The target is large ribosomal subunit protein uL23, from bacteria.

Target sequence: MNKFDVIIKPLVTEKSMAEMENNKYTFQVAKNATKPEIKSAVEEIFNVKVEKVTTMNVRGKKKRQGATFGFTPSWKKAIVKLKEGSNTIEFFDSIQ

Starting minibinder sequence: SEEEAKKLLNKIIEIVEKYAKGKIKKFLKAIAEFYYKLAERAGVDEAIEELKDFLSVLERYYQ

Backbone model:
């Protein structure tokens, strides 16, 4: 599975910003992604060392559809804790 | 438009440079780059939507 097929996007909320203080970084990942796949993809994309991956399923949003309700698809969230001293993120160097 | 995406990126980088420090600064810049490059994968409109959301969170967090 391609690393960009595994890591769909970083998630940025007020809560995820606060978790960065604890060296934890949050991503939306492929529904079928495994923890080893997520670890490898994050390490490759951001050039970091990952200590721990925690995953959870997030329920889709409720949407009104006429007289009934539907839901957007559920998705998988991953919280990735980086190893201490791992602070090189090469992705941002391409902005220069 | 790509011009709107660049404006959003520049605003995000300005806030990050002003308020963020250390590894968090590096990661926030990486996020900005990721969303900006989303235009190549998912189209410019999707990239603009993500950049707007990111800017909004940053303005609120560092407010």
């Amino acid at each position: 599975m391609n690393k960009f097929d595994v890591i769909i996007k970083p998630l940025v909320t007020e809560k995820s910003m606060a978790e960065m203080e604890n060296n934890k970084y949050t991503f939306q990942v492929a529904k079928n992604a495994t923890k080893p796949e997520i670890k490898s993809a994050v390490e490759e994309i951001f050039n970091v060392k990952v200590e721990k991956v925690t995953t959870m399923n997030v329920r889709g949003k409720k949407k009104r559809q006429g007289a009934t309700f539907g839901f957007t698809p559920s998705w998988k969230k991953a919280i990735v804790k980086l190893k201490e001293g791992s602070n090189t993120i090469e992705f941002f160097d391409s902005i220069q | 438009s790509e011009e709107e995406a660049k404006k959003l990126l520049n605003k995000i980088i300005e806030i990050v440079e002003k308020y963020a420090k250390g590894k968090i600064k590096k990661f926030l810049k990486a996020i900005a780059e990721f969303y900006y490059k989303l235009a190549e994968r998912a189209g410019v409109d999707e990239a603009i939507e993500e950049l707007k959301d990111f800017l909004s969170v940053l303005e609120r967090y560092y407010q």

Every structure and binding outcome here is predicted from modelled complexes, not measured.

The first trial makes K23S, K26N and A30K in the binder's second helix. K23 hydrogen-bonds to target N23, K26 rests on target I89, and A30 lies against target F46 and F91. In which direction do these mutations shift affinity?

Upward: predicted affinity rises, and this variant becomes the parent sequence, the best so far and the basis for further mutations. S23 hydrogen-bonds through backbone to target N87, N26 bonds to that residue's backbone, and K30 bonds to target N87 and the backbone of target F46. This polar network may explain the gain, though no mutation can be credited alone.

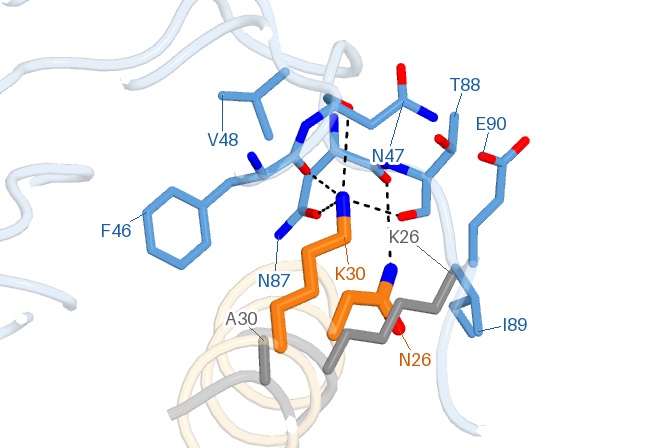
A30K and K26N near target F46, N87 and I89, with old side chains in grey, new ones in orange and target residues in blue. Here and below, any dashes link polar atoms that lie close in one sampled model; the text counts only contacts that most of the models share.

Binder Y35, in the second helix, hydrogen-bonds to the backbone of target P10 and contacts target P10 and V12. V57, in the third helix, meets target V12, T13 and E14. What is the verdict on Y35M with V57G?

Unfavourable, with weaker predicted binding, so neither is kept. M35 still meets target P10 but loses the hydrogen bond, and G57 only grazes target V12. Either loss could matter, as could glycine's tendency to loosen a helix.

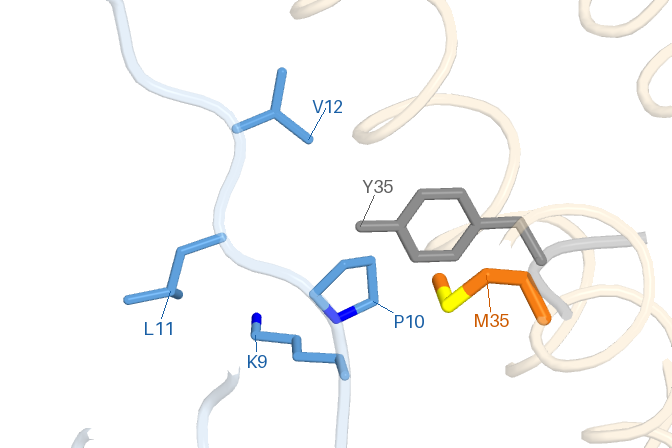
Y35M beside target K9, P10, L11 and V12.

K37, in the binder's second helix, hydrogen-bonds to target S94. Is complex formation favoured or disfavoured by K37G?

Favoured, in the prediction, and K37G joins the parent sequence. Glycine makes no lasting contact with the target, so the hydrogen bond appears dispensable. The contacts do not explain why removing the side chain helps.

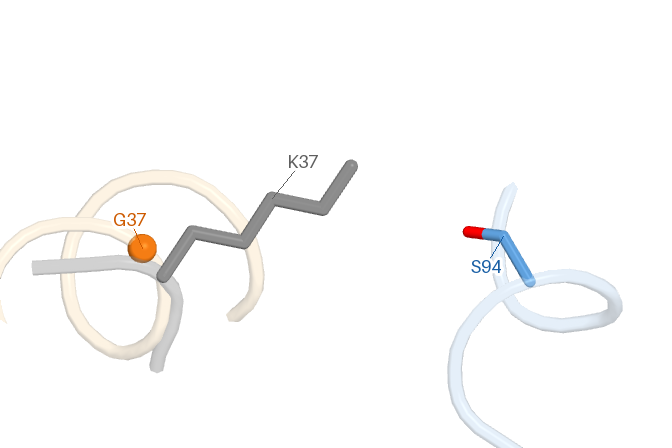
K37G beside target S94.

Along the binder's second helix, I24 lies against target M20 and E21, Y35 contacts target P10 and V12 and bonds to the P10 backbone, and R41 rests on target F4. Can I24V, Y35S and R41M together be regarded as beneficial for engaging the target?

No, they are predicted to be highly detrimental and are discarded. V24 and M41 keep their predecessors' partners, whereas S35 loses touch with the target. Serine is probably too short to place its hydroxyl where tyrosine does, although the other mutations may share the blame.

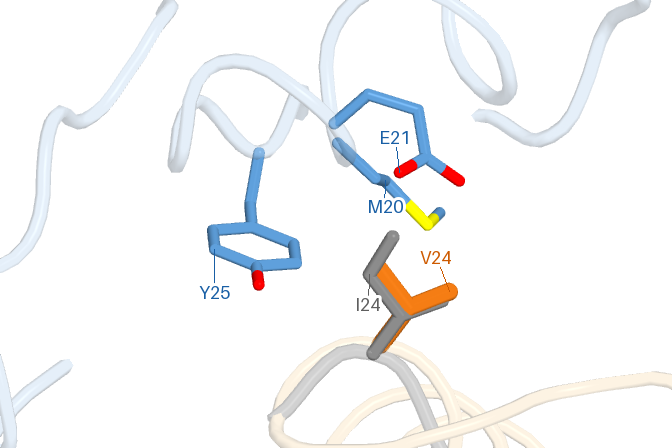
I24V near target M20, E21 and Y25.

E33, in the binder's second helix, leans on target F91. Is the E33I variant a stronger or weaker binder than the parent sequence?

Neither: it is predicted to be about on par, and E33 stays. Isoleucine contacts target I95 instead, apparently trading one hydrophobic neighbour for another without net gain.

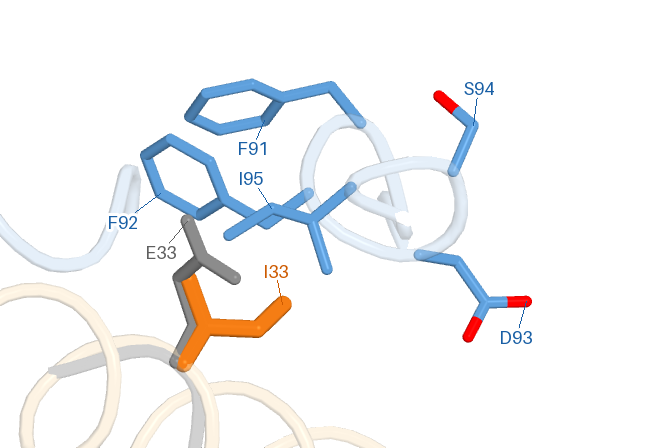
E33I beside the target stretch from F91 to I95.

Binder R41 rests on target F4, while binder V57 sits against target T13 and V12. Which way does affinity move with R41F and V57M?

Sharply downward, by prediction, so the parent sequence stands. F41 still contacts target F4. M57 keeps valine's partners and also reaches target M17, which binder L58 no longer touches. The longer side chain may crowd its neighbour, but its effect cannot be separated from that of R41F.

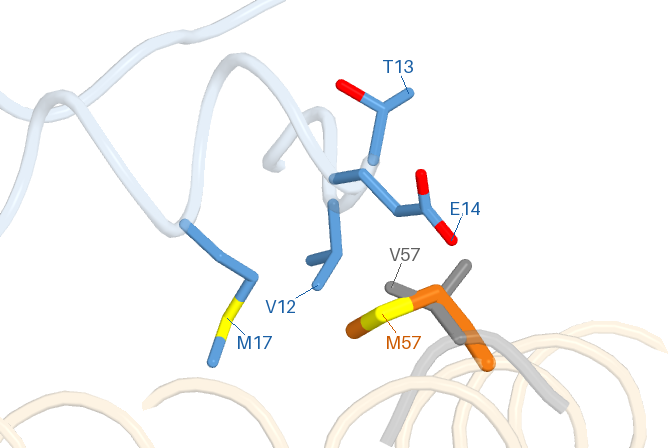
V57M near target V12, T13, E14 and M17.

Binder S23 touches target N87 and shares a backbone hydrogen bond with it. What is the verdict on S23K, which restores the starting residue?

Neutral: predicted binding is essentially unchanged, and S23 remains. Lysine keeps both interactions, plausibly because they depend little on the side chain. This suggests that the first trial's gain owes more to K26N, A30K or both.

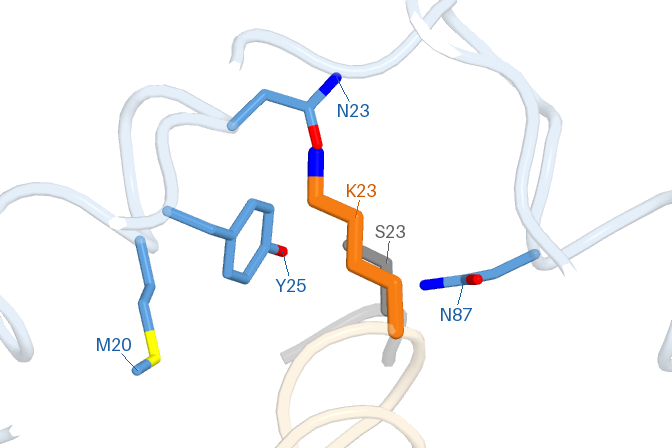
S23K near target M20, N23, Y25 and N87.

F34, in the binder's second helix, nestles among target F4, I8, K9, P10, I45 and F46. Does F34L favour or disfavour complex formation?

It strongly disfavours the modelled complex and is dropped. Leucine loses target I8 and K9, and hydrogen bonds from binder S23 and N26 to target N87 disappear, along with that from K30 to target F46. A broad aromatic ring probably fills this largely hydrophobic pocket better and helps seat the helix.

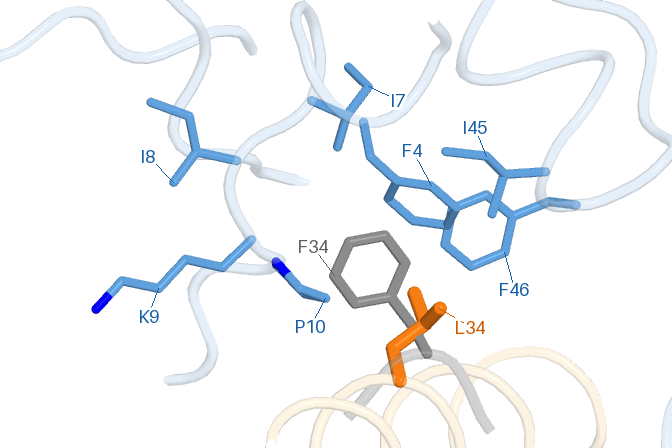
F34L among target F4, I8, K9, P10, I45 and F46.

Binder F34 occupies that pocket, E33 touches target F91, and E50, in the third helix, forms a salt bridge with target K9. Is the combination of E33D, F34W and E50A beneficial for engagement?

No, it is expected to be detrimental and is not kept. W34 retains the pocket contacts, but D33 and A50 have no stable partners on the target. The missing salt bridge is a plausible cost, though the shorter aspartate or bulkier tryptophan could also contribute.

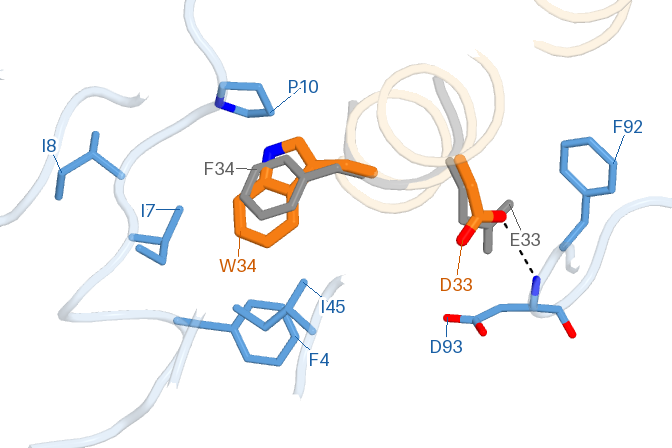
F34W and E33D near target F4, I8, P10, I45 and F92.

E17, in the binder's first helix, has no persistent contact with the target. Does the E17M variant bind more strongly or more weakly than the parent sequence?

Neither; the two are about level in predicted binding, so E17 stays. Methionine also makes no lasting contact, which probably leaves its hydrophobic side chain little to offer.

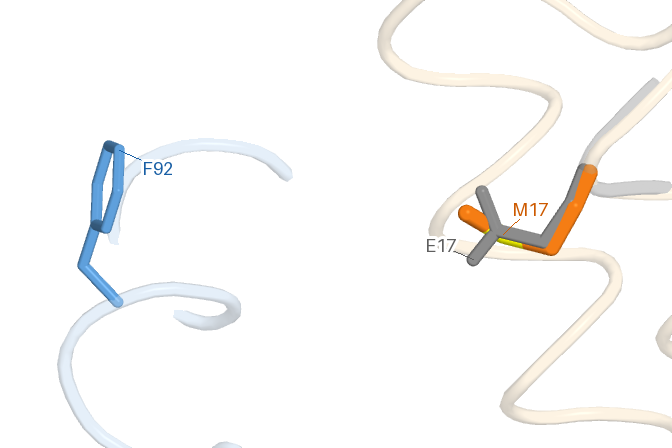
Binder E17M shown with target F92.

L28, in the binder's second helix, presses against target M17 and M20. In which direction does L28K shift affinity?

Downward: predicted affinity drops steeply, and the mutation is rejected. The variant has no reliably modelled binding arrangement, so its contacts are unknown. A likely reason is the cost of burying a charge against two nonpolar methionines.

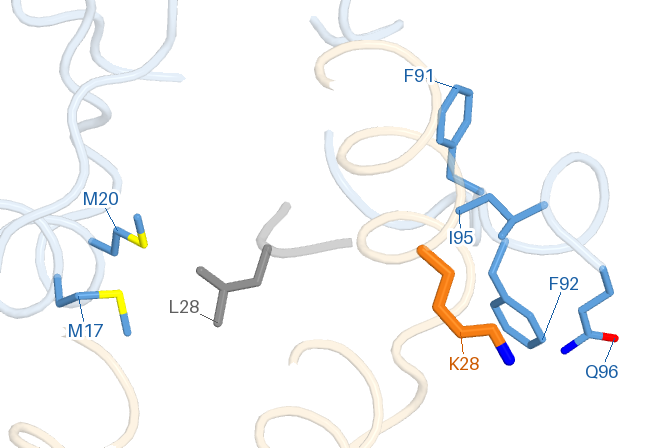
L28K, with the variant overlaid on the parent sequence's pose, near target M17, M20, F91 and I95.

Binder S23 and N26 both hydrogen-bond with target N87, while Y61, in the third helix, lies on target E14 and M17. What is the verdict on S23K, N26K and Y61R together?

Unfavourable, with weaker computed binding; none is carried forward. K23 forms a salt bridge with target E84, and R61 forms one with target E21 while still touching target M17. K26 keeps its backbone bond to target N87, but binder F27 and K30 lose that partner. New charge pairs apparently fail to offset the losses, and since S23K alone is neutral, suspicion falls on the other two mutations.

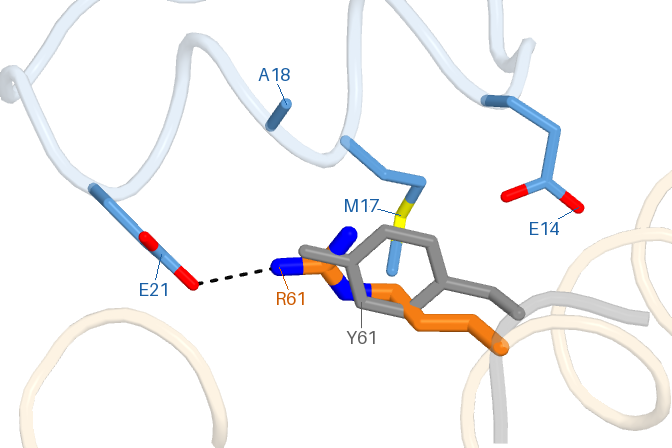
Y61R near target E14, M17, A18 and E21.

Binder E17 has no regular target partner, L28 contacts target M17 and M20, and Y61 contacts target E14 and M17. Is complex formation favoured or disfavoured by E17W, L28W and Y61V?

Heavily disfavoured, according to the prediction, and the parent sequence stands. The binder cannot be placed on the target with any certainty. Tryptophan may be too large at position 28, or valine too small at 61, but there are no dependable contacts to check either idea.

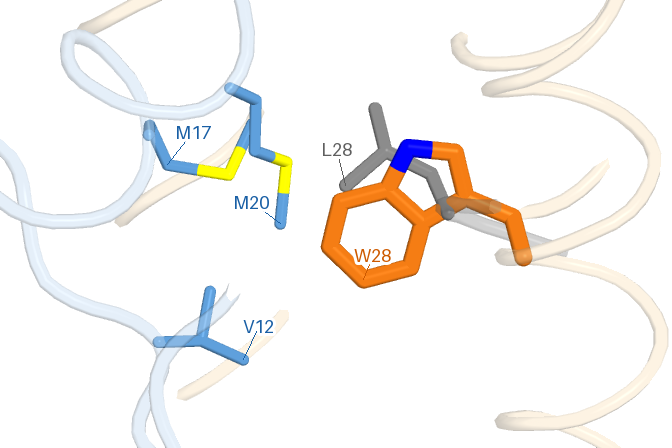
L28W shown with target V12, M17 and M20.

I31, in the binder's second helix, sits against target P10 and V12. Can I31T be considered beneficial for engaging the target?

No, it is detrimental to predicted binding, and I31 stays. Threonine keeps only target P10. Binder F27 also shifts from target L82 and N87 toward target M20, and S23 loses its hydrogen bond to target N87. A smaller, more polar side chain probably suits this nonpolar patch less well.

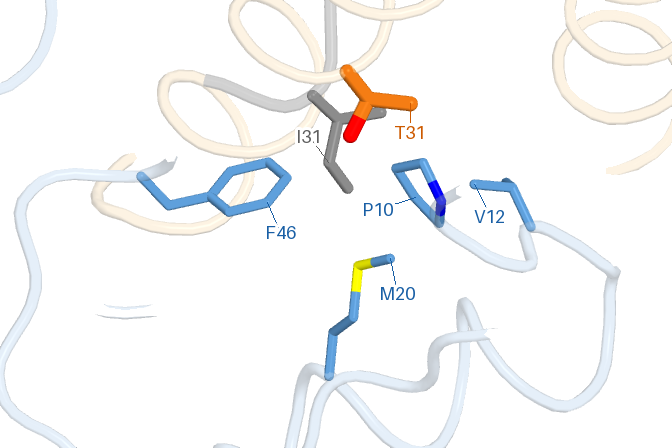
I31T near target P10, V12, M20 and F46.

Binder E17 still makes no sustained contact with the target. Is the E17D variant a stronger or weaker binder than the parent sequence?

Neither, as its computed binding is about the same, and it is not adopted. Aspartate likewise finds no partner. Together with E17M, this suggests that the position contributes little to the interface.

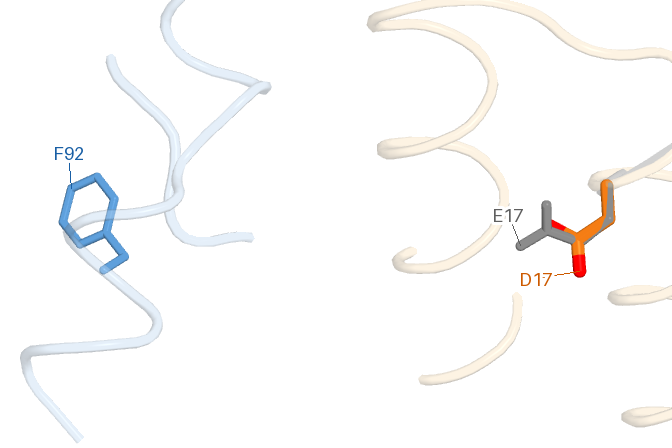
Binder E17D shown with target F92.

Binder I31 contacts target P10 and V12, and binder V57 contacts target V12 and T13. Which way do I31V and V57A move affinity?

Downward, by a large predicted margin, so both are discarded. V31 keeps its partners, A57 loses target T13, and binder F27 shifts as it does with I31T. Trimming two side chains around target V12 probably loosens the fit, though their separate shares are unknown.

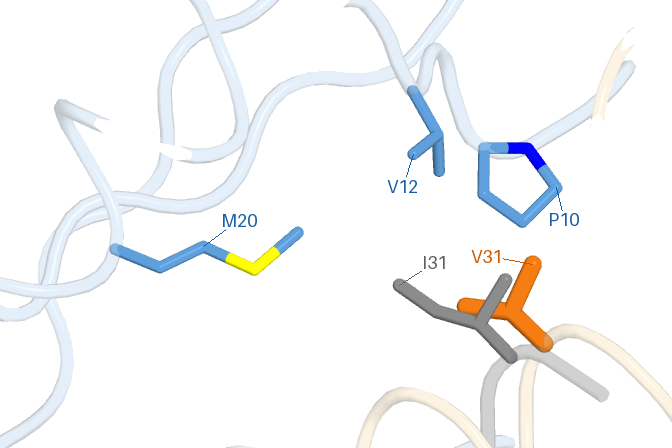
I31V near target P10, V12 and M20.

Binder I24 rests on target M20 and E21, while E50 and R60, in the third helix, form salt bridges with target K9 and E14 respectively. What is the verdict on I24Y, E50Y and R60N?

Unfavourable: modelled binding weakens, and the parent sequence is retained. Y24 adds target Y25, and binder K21 gains a salt bridge with target E21. However, Y50 merely lies against target K9, N60 scarcely reaches target E14, and K30 loses its bond to target N87. Losing the original charge pairs may outweigh the additions.

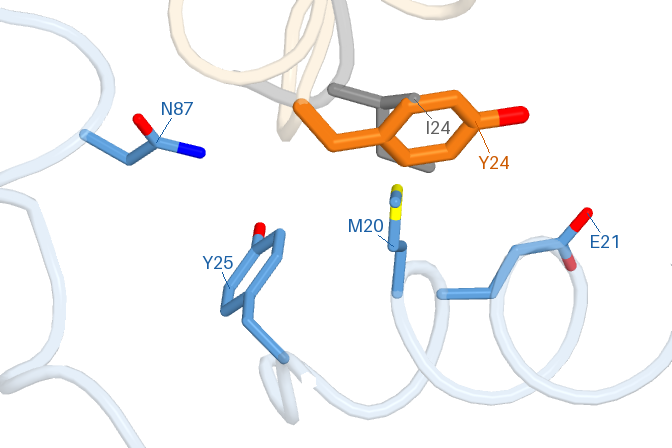
I24Y near target M20, E21, Y25 and N87.

L9, in the binder's first helix, touches target I95. Is complex formation favoured or disfavoured by L9V?

Neither; formation is predicted to be largely unaffected, and L9 stays. Valine also reaches target I95, so a smaller hydrophobic side chain seems sufficient here.

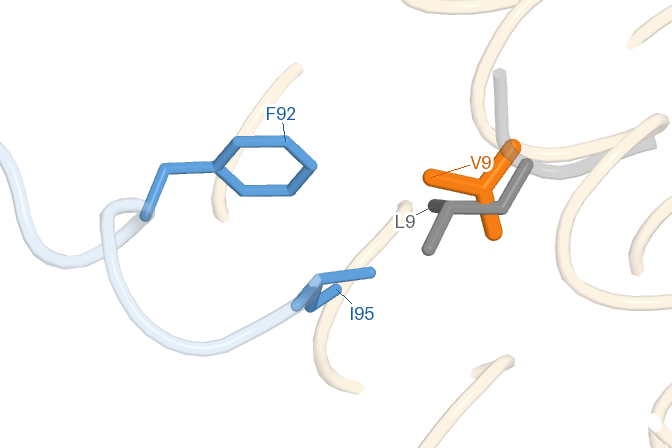
L9V near target F92 and I95.

Binder F27, in the second helix, contacts the target's Y25, F27, F46, V48, L82 and N87, and binder Y61 lies on target E14 and M17. Can F27M with Y61W be regarded as beneficial for engagement?

Yes, the pair is predicted to be beneficial, and both are kept. M27 retains target Y25, F46 and L82, while W61 adds target A18 to tyrosine's partners. Binder K30 loses its bonds to target N47 and N87, and I31 loses target V12. The larger ring may cover the target helix better, or flexible methionine may fit more comfortably, but neither is tested alone.

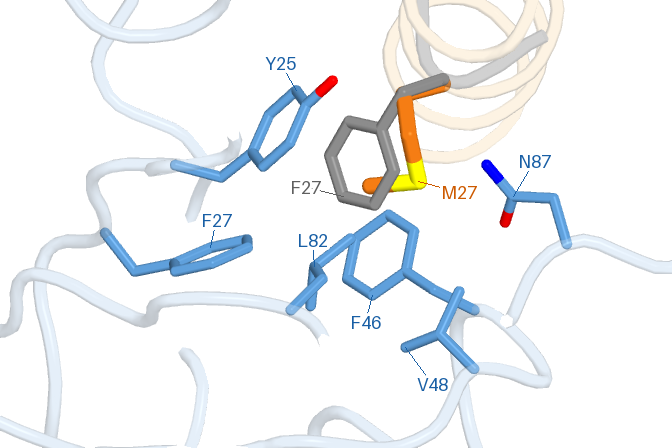
Binder F27M among target Y25, F27, F46, V48, L82 and N87.

This variant is the best overall and is predicted to bind far better than the starting design. It carries K23S, K26N, F27M, A30K, K37G and Y61W.

Final sequence: SEEEAKKLLNKIIEIVEKYAKGSIKNMLKKIAEFYYGLAERAGVDEAIEELKDFLSVLERWYQ

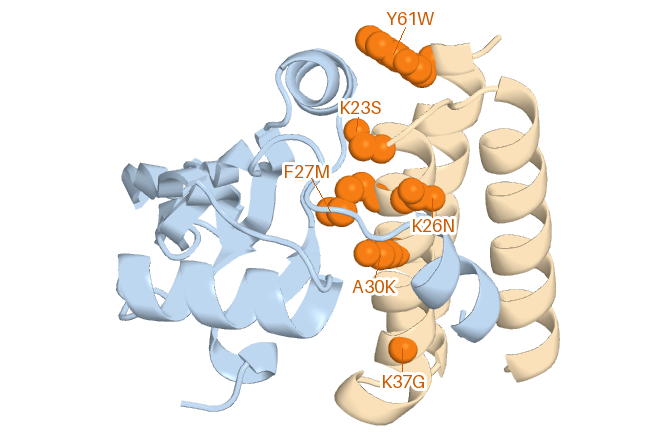
The whole final complex, with the target in pale blue, the binder in pale orange and side chains that differ from the start as orange spheres.

Against uL23, the predictions favour a closely fitted hydrophobic face on the binder's second and third helices. Single mutations give the clearest support to phenylalanine at 34 in the pocket around target F4, P10 and F46, leucine at 28 against target M17 and M20, and isoleucine at 31 on target P10.

Combined mutations suggest, less firmly, tyrosine at 35 to reach the target P10 backbone, valine at 57 against target V12 and T13, and methionine at 27 by target Y25 paired with tryptophan at 61 over target M17 and A18. Around this core, they favour lysine at 30 bonding to the target F46 backbone, and salt bridges from binder E50 and R60 to target K9 and E14. Glycine is preferred to lysine at 37, while binder positions 9, 17, 23 and 33 tolerate the single substitutions tried.

The predictions argue against placing charged or polar side chains in the hydrophobic core, shrinking the residues at 31, 34 and 35, or resizing the one at 57. They also caution against pursuing new peripheral contacts at the expense of existing packing and salt bridges.